# Fitting a minibinder to TraJ

A leucine on one helix of TraJ, the conjugative transfer regulator of Escherichia coli IncF plasmids, sits amid the contacts made by a 69-residue starting minibinder. All structures here are computed, as is every judgment of whether a change helps, harms or preserves binding.

Target sequence: MYPMDRIQQKHARQIDLLENLTAVIQDYPNPACIRDETGKFIFCNTLFHESFLTQDQSAEKWLLSQRDFCELISVTEMEAYRNEHTHLNLVEDVFIQNRFWTISVQSFLNGHRNIILWQFYDAAHVRHKDSYNQKTIVSDDIRNIIRKGK

Starting binder: MTEEEEKEFEKRAKEYVEELKEKYGAENLINAMSYLKVHFQELLLKQGKPFEEAFEEAKERLDAVLAEN

This is the structural model for those sequences.
């Protein structure tokens, strides 16, 4: 038991989860970002920038400018932080840039601190499926990202 | 969060947001109250910090974001 765990830990330490996740989501076909536990944006992928940010705008200021975003997403962030093994915390029907989005919020342990992945899905696409299918689809995307990074 | 804590937070947060409007402009503070409330609730309820410490840290987080370009 311990020898296998130590070998797996050694391999995991050689694979930087943040670096791998960032590389995999950079061209992911939905807007996505990574935040730390204090809410700072560590990384925003290509579609996040193209869809949401104006020239030179920080993601933190962008978030602060969203009408209803902070209240809803912060509750979901608190749940994702507390439930690290529950994969799908969805915030449905968030209005951003004249469109409604469903936002997946999940946390991952990177060293001794959590990082928090946000993925943005067109609410019309996700809403037409039941809650279980919505959670399964988002979870499969994240699992595929992590598997590719190994 | 108690009703009394919420009322005290809202009163003091409004005062702080008014101070920040002079520094950063009112248009940049549309969500300031919501931002403060969410961060205050995290610090108070999830991290277990005392009211004053949670409130001060929430203010510091908001000011830091507003200071970015």
């Amino acid at each position: 038991m311990y020898p296998m765990d130590r070998i797996q830990q050694k391999h995991a330490r050689q694979i930087d989860l943040l670096e791998n996740l960032t590389a995999v989501i950079q061209d992911y076909p939905n807007p996505a970002c990574i935040r730390d536990e204090t809410g700072k944006f560590i990384f925003c992928n290509t579609l996040f920038h193209e869809s949401f940010l104006t020239q030179d705008q920080s993601a933190e200021k962008w978030l602060l400018s969203q009408r209803d975003f902070c209240e809803l997403i912060s509750v979901t962030e608190m749940e994702a932080y507390r439930n690290e093994h529950t994969h799908l915390n969805l915030v449905e029907d968030v209005f951003i840039q004249n469109r409604f989005w469903t936002i997946s919020v999940q946390s991952f342990l990177n060293g001794h601190r959590n990082i928090i992945l946000w993925q943005f899905y067109d609410a019309a696409h996700v809403r037409h499926k039941d809650s279980y299918n919505q959670k399964t689809i988002v979870s499969d995307d994240i699992r595929n990202i992590i598997r590719k990074g190994k | 969060m108690t009703e009394e804590e919420e009322k005290e937070f809202e009163k003091r947060a409004k005062e702080y947001v008014e101070e920040l409007k002079e520094k950063y402009g009112a248009e940049n503070l549309i969500n300031a109250m919501s931002y403060l409330k969410v961060h205050f609730q995290e610090l108070l309820l999830k991290q277990g910090k005392p009211f004053e410490e949670a409130f001060e840290e929430a203010k510091e987080r908001l000011d830091a974001v507003l200071a970015e370009n």

That leucine is TraJ's L64. Binder residues N31, Y35, L62 and L66 pack against it, while the binder's V65 rests on TraJ's E60 and K61. Each variant is built on, and compared with, the best design so far, called the template.

## Helix 2 and the binder's tail

First comes Q41E+E42L. Predicted verdict: a large gain. Position 41, on binder helix 2, has no steady contact before or after. Next door, E42 only grazes TraJ's E37, whereas L42 packs against the target's T38 and Y81. Binder residues L43, Q47 and R61 also pick up contacts with that threonine. Replacing an acid beside another acid with a nonpolar side chain plausibly lets this face settle, though the changes are not separated. This becomes the template.

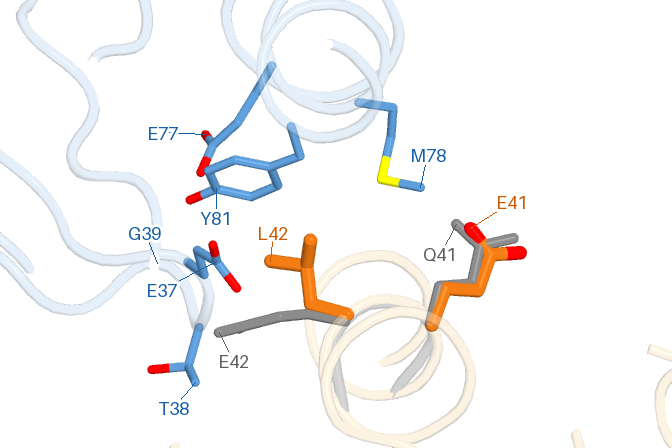
Q41E+E42L near TraJ's E37, T38 and Y81, with the old binder overlaid on the new pose, old side chains gray, new ones orange and target residues blue. Dashes in these pictures mark polar contacts in a single prediction; only those that persist from model to model count as bonds in the text.

Carrying L66F+E68H, the modelled complex appears far less stable than the template. L66, on helix 3, had packed on TraJ's L64, and E68, in the tail, had hydrogen-bonded to the target's S58 and K61. The variant has no reliable placement, so crowding and lost bonds are only guesses. The template stays.

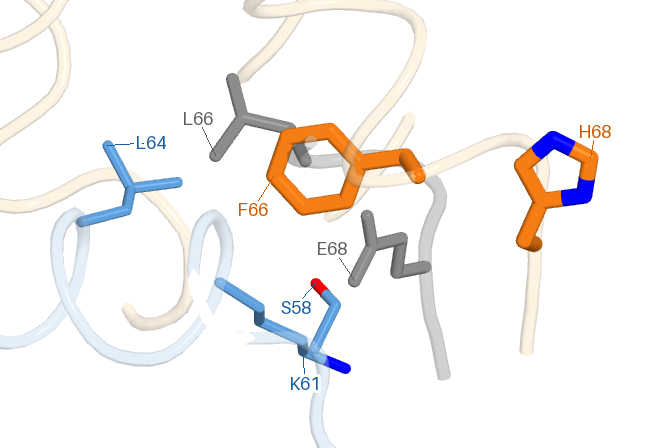
L66F+E68H beside TraJ's S58, K61 and L64.

Our model suggests that A32G+K46I enhances recognition of TraJ. G32 brushes the target's L64, which alanine did not steadily reach. I46 keeps the lysine's packing on TraJ's E37 and Y81 and adds M78, so a branched hydrocarbon may suit this methionine and tyrosine surface. Both changes join the template.

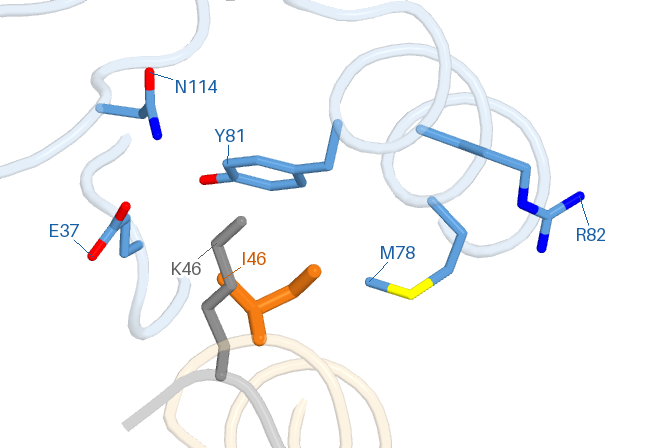
K46I against TraJ's E37, M78 and Y81.

## The face of helix 2

V17I+Y35F is expected to weaken the complex greatly. Position 17, on helix 1, makes no steady target contact either way, and F35 packs on TraJ's L64 just as tyrosine did. The contacts don't explain the drop, and the pair is discarded.

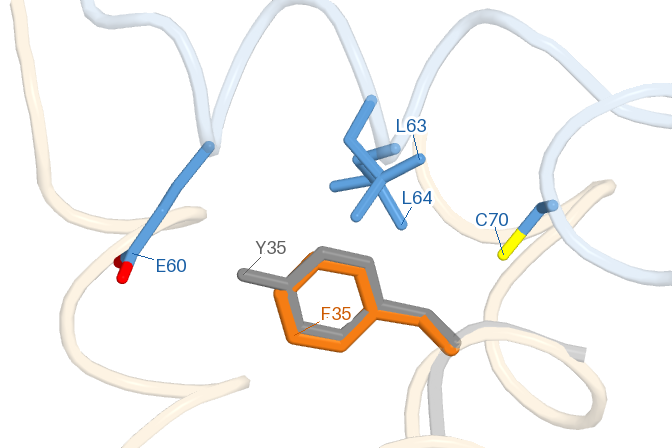
Y35F near TraJ's L63, L64 and C70.

For Y16F+V38G, the predicted verdict is neutral. Position 16 stays out of the interface. V38 only skims TraJ's S74, and glycine skims I73 and S74, while the binder's L42 loses the target's Y81. The valine seems to contribute little, and the template is unchanged.

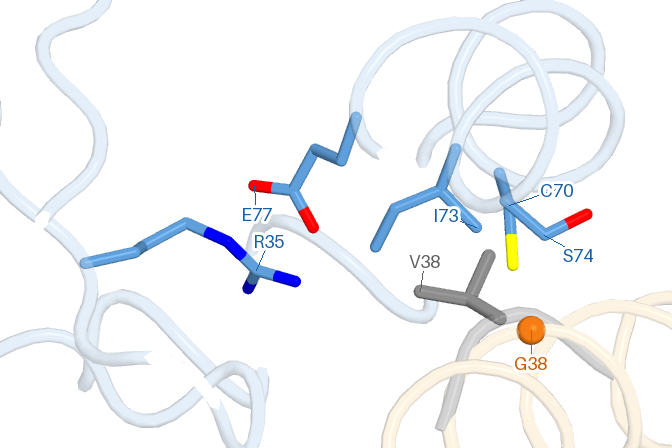
V38G near TraJ's I73 and S74.

## The loop before helix 2, and the tail

With N31Y+E68P, the computed complex looks far less stable. The binder's N31 had hydrogen-bonded to the backbone of TraJ's L64. The binder now takes a different pose, with Y31 among the target's E37, M78, Y81 and I116 and bonded to S107, and P68 without steady contact. Losing two polar anchors may have unseated it. Neither change is kept.

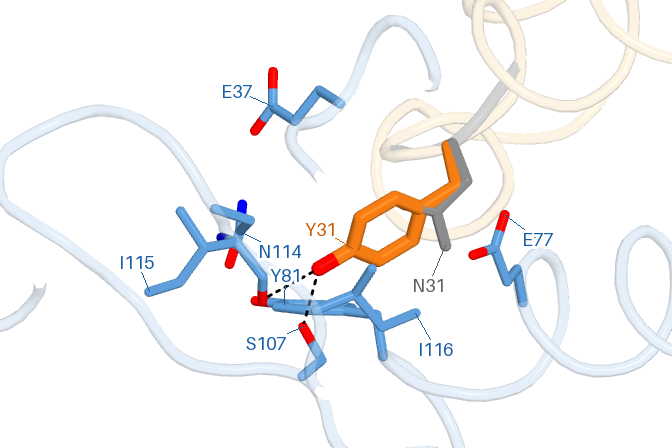
N31Y near TraJ's Y81, S107 and I116, with the old binder overlaid on the new pose.

## Around TraJ's T38, M78 and Y81

Our model suggests that L42E+I46F severely hinders recognition. L42 had covered TraJ's T38, M78 and Y81, but glutamate keeps only T38. F46 retains the target's E37 and Y81 yet misses M78, and the binder's Q47 loses its hydrogen bond to E37. Poorer nonpolar coverage is a likely cause. The template stands.

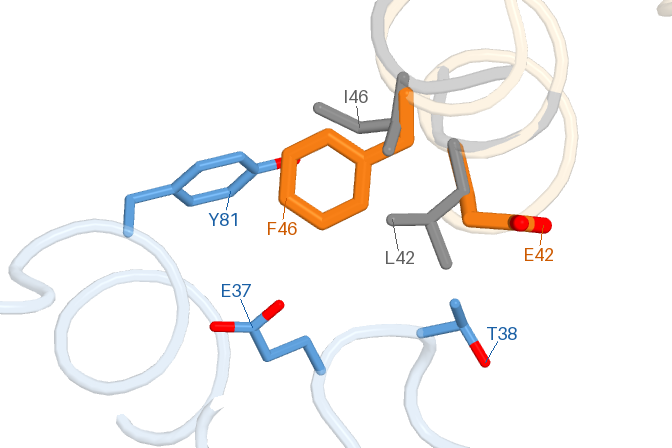
L42E+I46F beside TraJ's E37, T38 and Y81, with the old binder overlaid on the new pose.

E41F+L43Q is expected to leave the complex much weaker. E41 had lightly touched TraJ's M78, and L43 had packed on its T38; neither replacement makes steady contact. The ring finds no partner, and polar glutamine may be a poor substitute for leucine against threonine. Both are dropped.

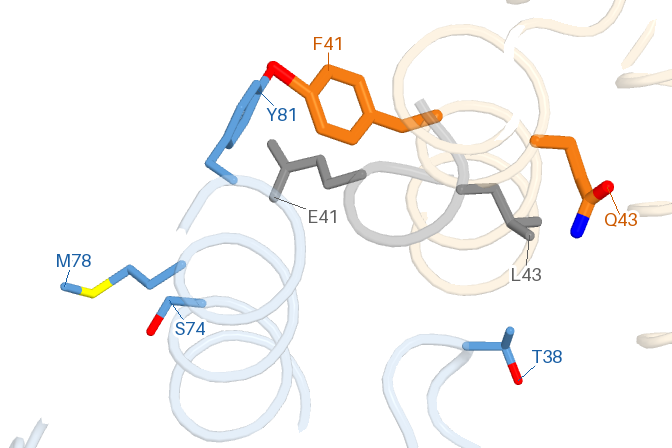
E41F+L43Q near TraJ's T38 and M78.

Next is V38L+L42E. Predicted verdict: a large loss. L38 packs on TraJ's S74, which valine scarcely reached. E42 gives up the leucine's packing for a salt bridge with the target's R35 and a hydrogen bond to its G39 backbone, but sits near acidic E77. These polar contacts apparently fail to repay the lost packing and the repulsion. The template holds.

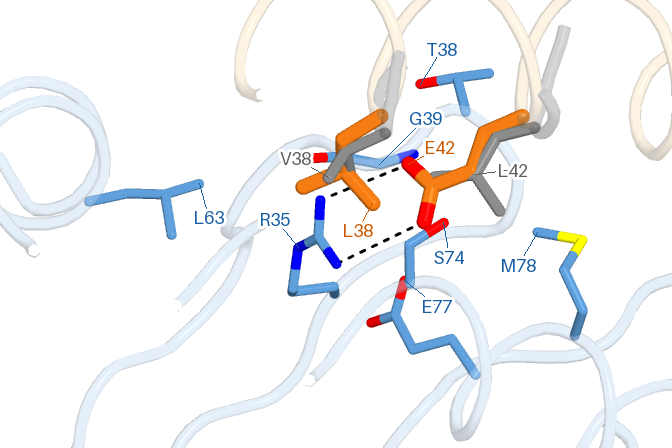
V38L+L42E near TraJ's R35, G39, S74 and E77.

Carrying L42W+V65E, the complex is predicted to be far less stable, and no dependable pose emerges. Tryptophan may be too large for the leucine's place by TraJ's M78 and Y81. Glutamate would put a negative charge where valine packed on the target's E60 and K61. Either could be responsible, and neither is kept.

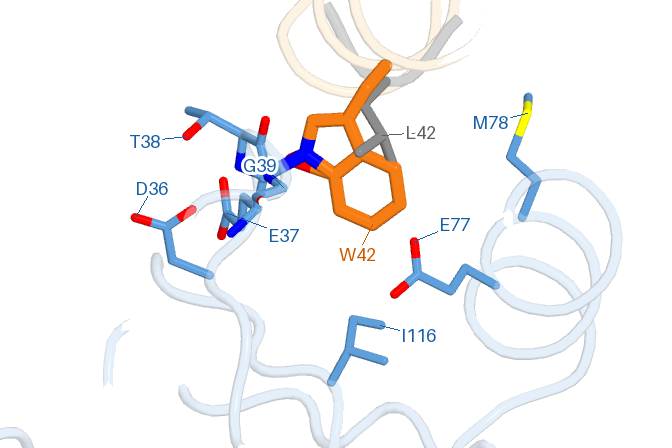
L42W near TraJ's E37, T38 and M78.

## Around TraJ's L64, with helix 3 and the tail

Our model suggests that Y35F+E68L strongly impairs recognition. The pose shifts, carrying F35 from TraJ's L64 to its S74 and M78, and the binder's L42 loses the target's Y81. L68 makes no steady contact. It removes the glutamate's charge clash with TraJ's E60, but also the bonds to S58 and K61, which may have held the binder in register. The template stays.

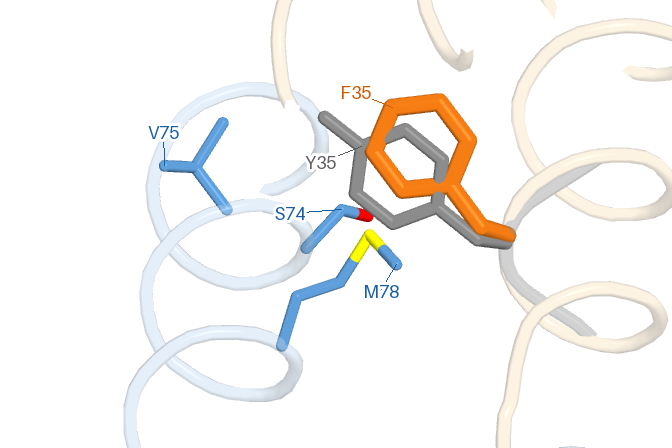
Y35F near TraJ's S74 and M78, with the old binder overlaid on the new pose.

R61N+L62N is expected to weaken binding sharply. On helix 3, R61 had hydrogen-bonded to the backbone of TraJ's T38 and packed on its T38 and K40, while L62 lay against the target's L64. The model cannot place this variant with confidence. Asparagine is plausibly too short for the first job and too polar for the second, and the pair is set aside.

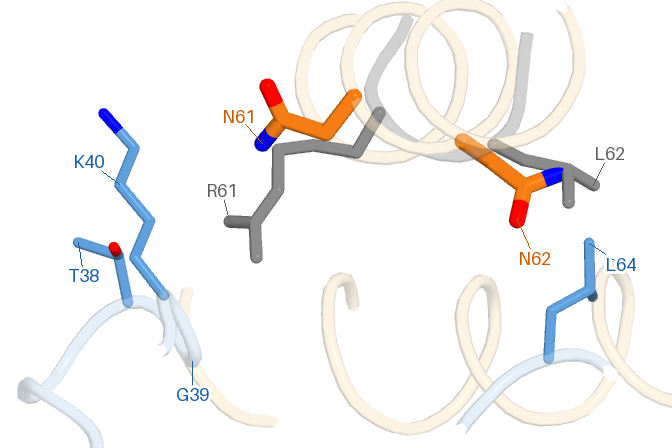
R61N+L62N overlaid on the earlier pose, beside TraJ's T38, K40 and L64.

For Y35N+E68W, the computed verdict is a large loss, with the pose again uncertain. Asparagine removes the ring that covered TraJ's L64, and tryptophan removes the carboxylate from beside the target's S58. Either could cost the binder its grip. The template is retained.

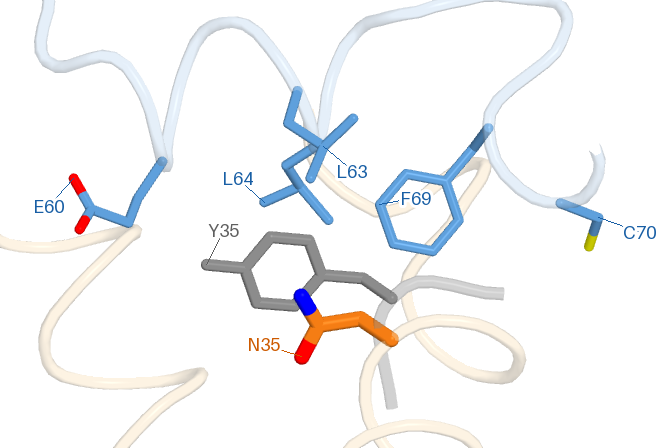
Y35N near TraJ's L64 and C70.

With N31E+V65I, the modelled complex appears far less stable and has no trustworthy pose. Unlike asparagine's amide, a charged glutamate cannot donate a hydrogen bond, which may matter against the backbone of TraJ's L64. Isoleucine also adds bulk where valine met the target's E60 and K61. Both are discarded.

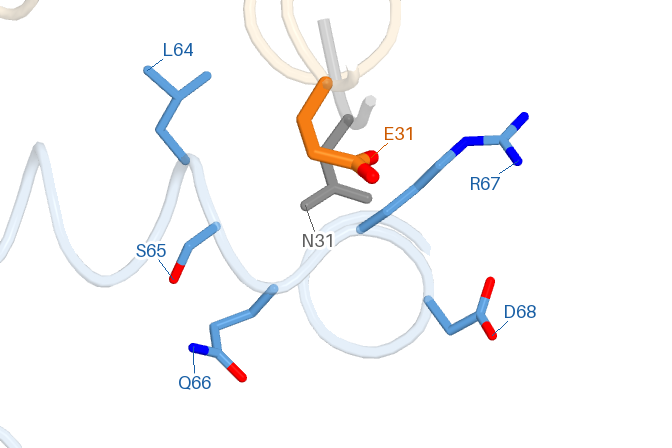
N31E beside TraJ's L64, Q66 and D68.

Our model suggests that R61L+L62I greatly hinders recognition, leaving the binder's position unresolved. Leucine cannot replace arginine's side-chain hydrogen bonding at TraJ's T38, and isoleucine's branching may fit less well against the target's L64. The template is unchanged.

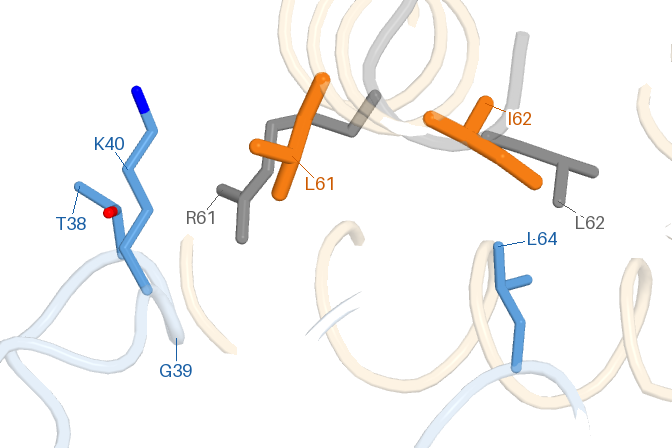
R61L+L62I near TraJ's T38, K40 and L64.

Y35F+V38G is expected to strengthen the complex. F35 keeps TraJ's L64 and adds C70, while G38, like valine, just grazes S74. The binder's S34 and Q47 gain packing on the target's E71 and E37 respectively, although V65 loses a backbone bond to TraJ's K61. Trimming position 38 may let the helix and ring settle closer. Both changes appeared earlier with other partners and brought no gain, so the benefit seems to depend on context. Both are kept.

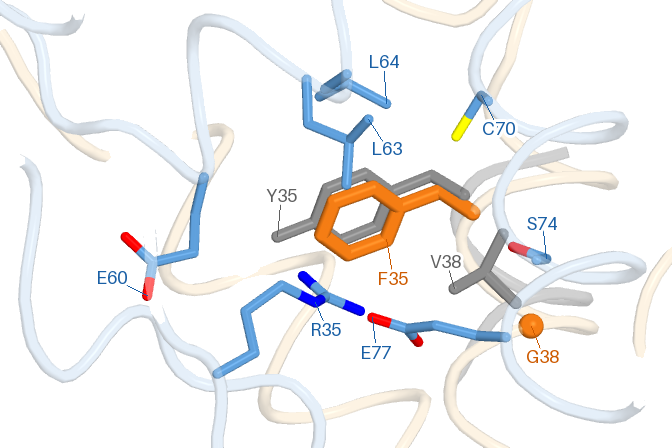
Y35F+V38G near TraJ's L64, C70 and S74.

## The whole interface

The best design carries A32G+Y35F+V38G+Q41E+E42L+K46I. It is predicted to bind far better than the start, with a confidently modelled interface.

Final binder: MTEEEEKEFEKRAKEYVEELKEKYGAENLINGMSFLKGHFELLLLIQGKPFEEAFEEAKERLDAVLAEN

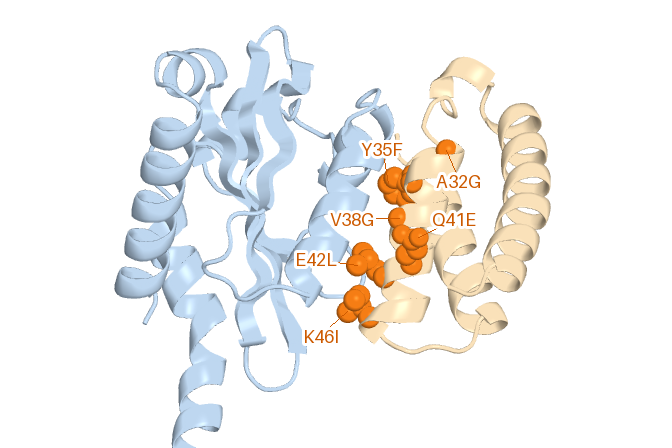
The final complex, with TraJ pale blue, the binder pale orange and side chains that differ from the start as orange spheres.

The predictions favor nonpolar cover on two patches of TraJ. Its L64 takes the binder's F35, L62, V65 and L66, with the ring also reaching C70 and glycine favored alongside it at binder position 38. Its M78 and Y81 take medium aliphatic side chains, the binder's L42 and I46, with L45 on M78 and L43 on nearby T38.

They also favor keeping the polar anchors: binder N31 to the backbone of TraJ's L64 and Q66, Q47 to its E37, R61 to its T38, and E68 to its S58 and K61.

Because changes came in pairs, the cautions for any one position are inferences. The predictions argue against glutamate or tryptophan at binder position 42, polar replacements at 43, 62 and 65, a bulky ring at 66, and giving up N31, R61 or E68.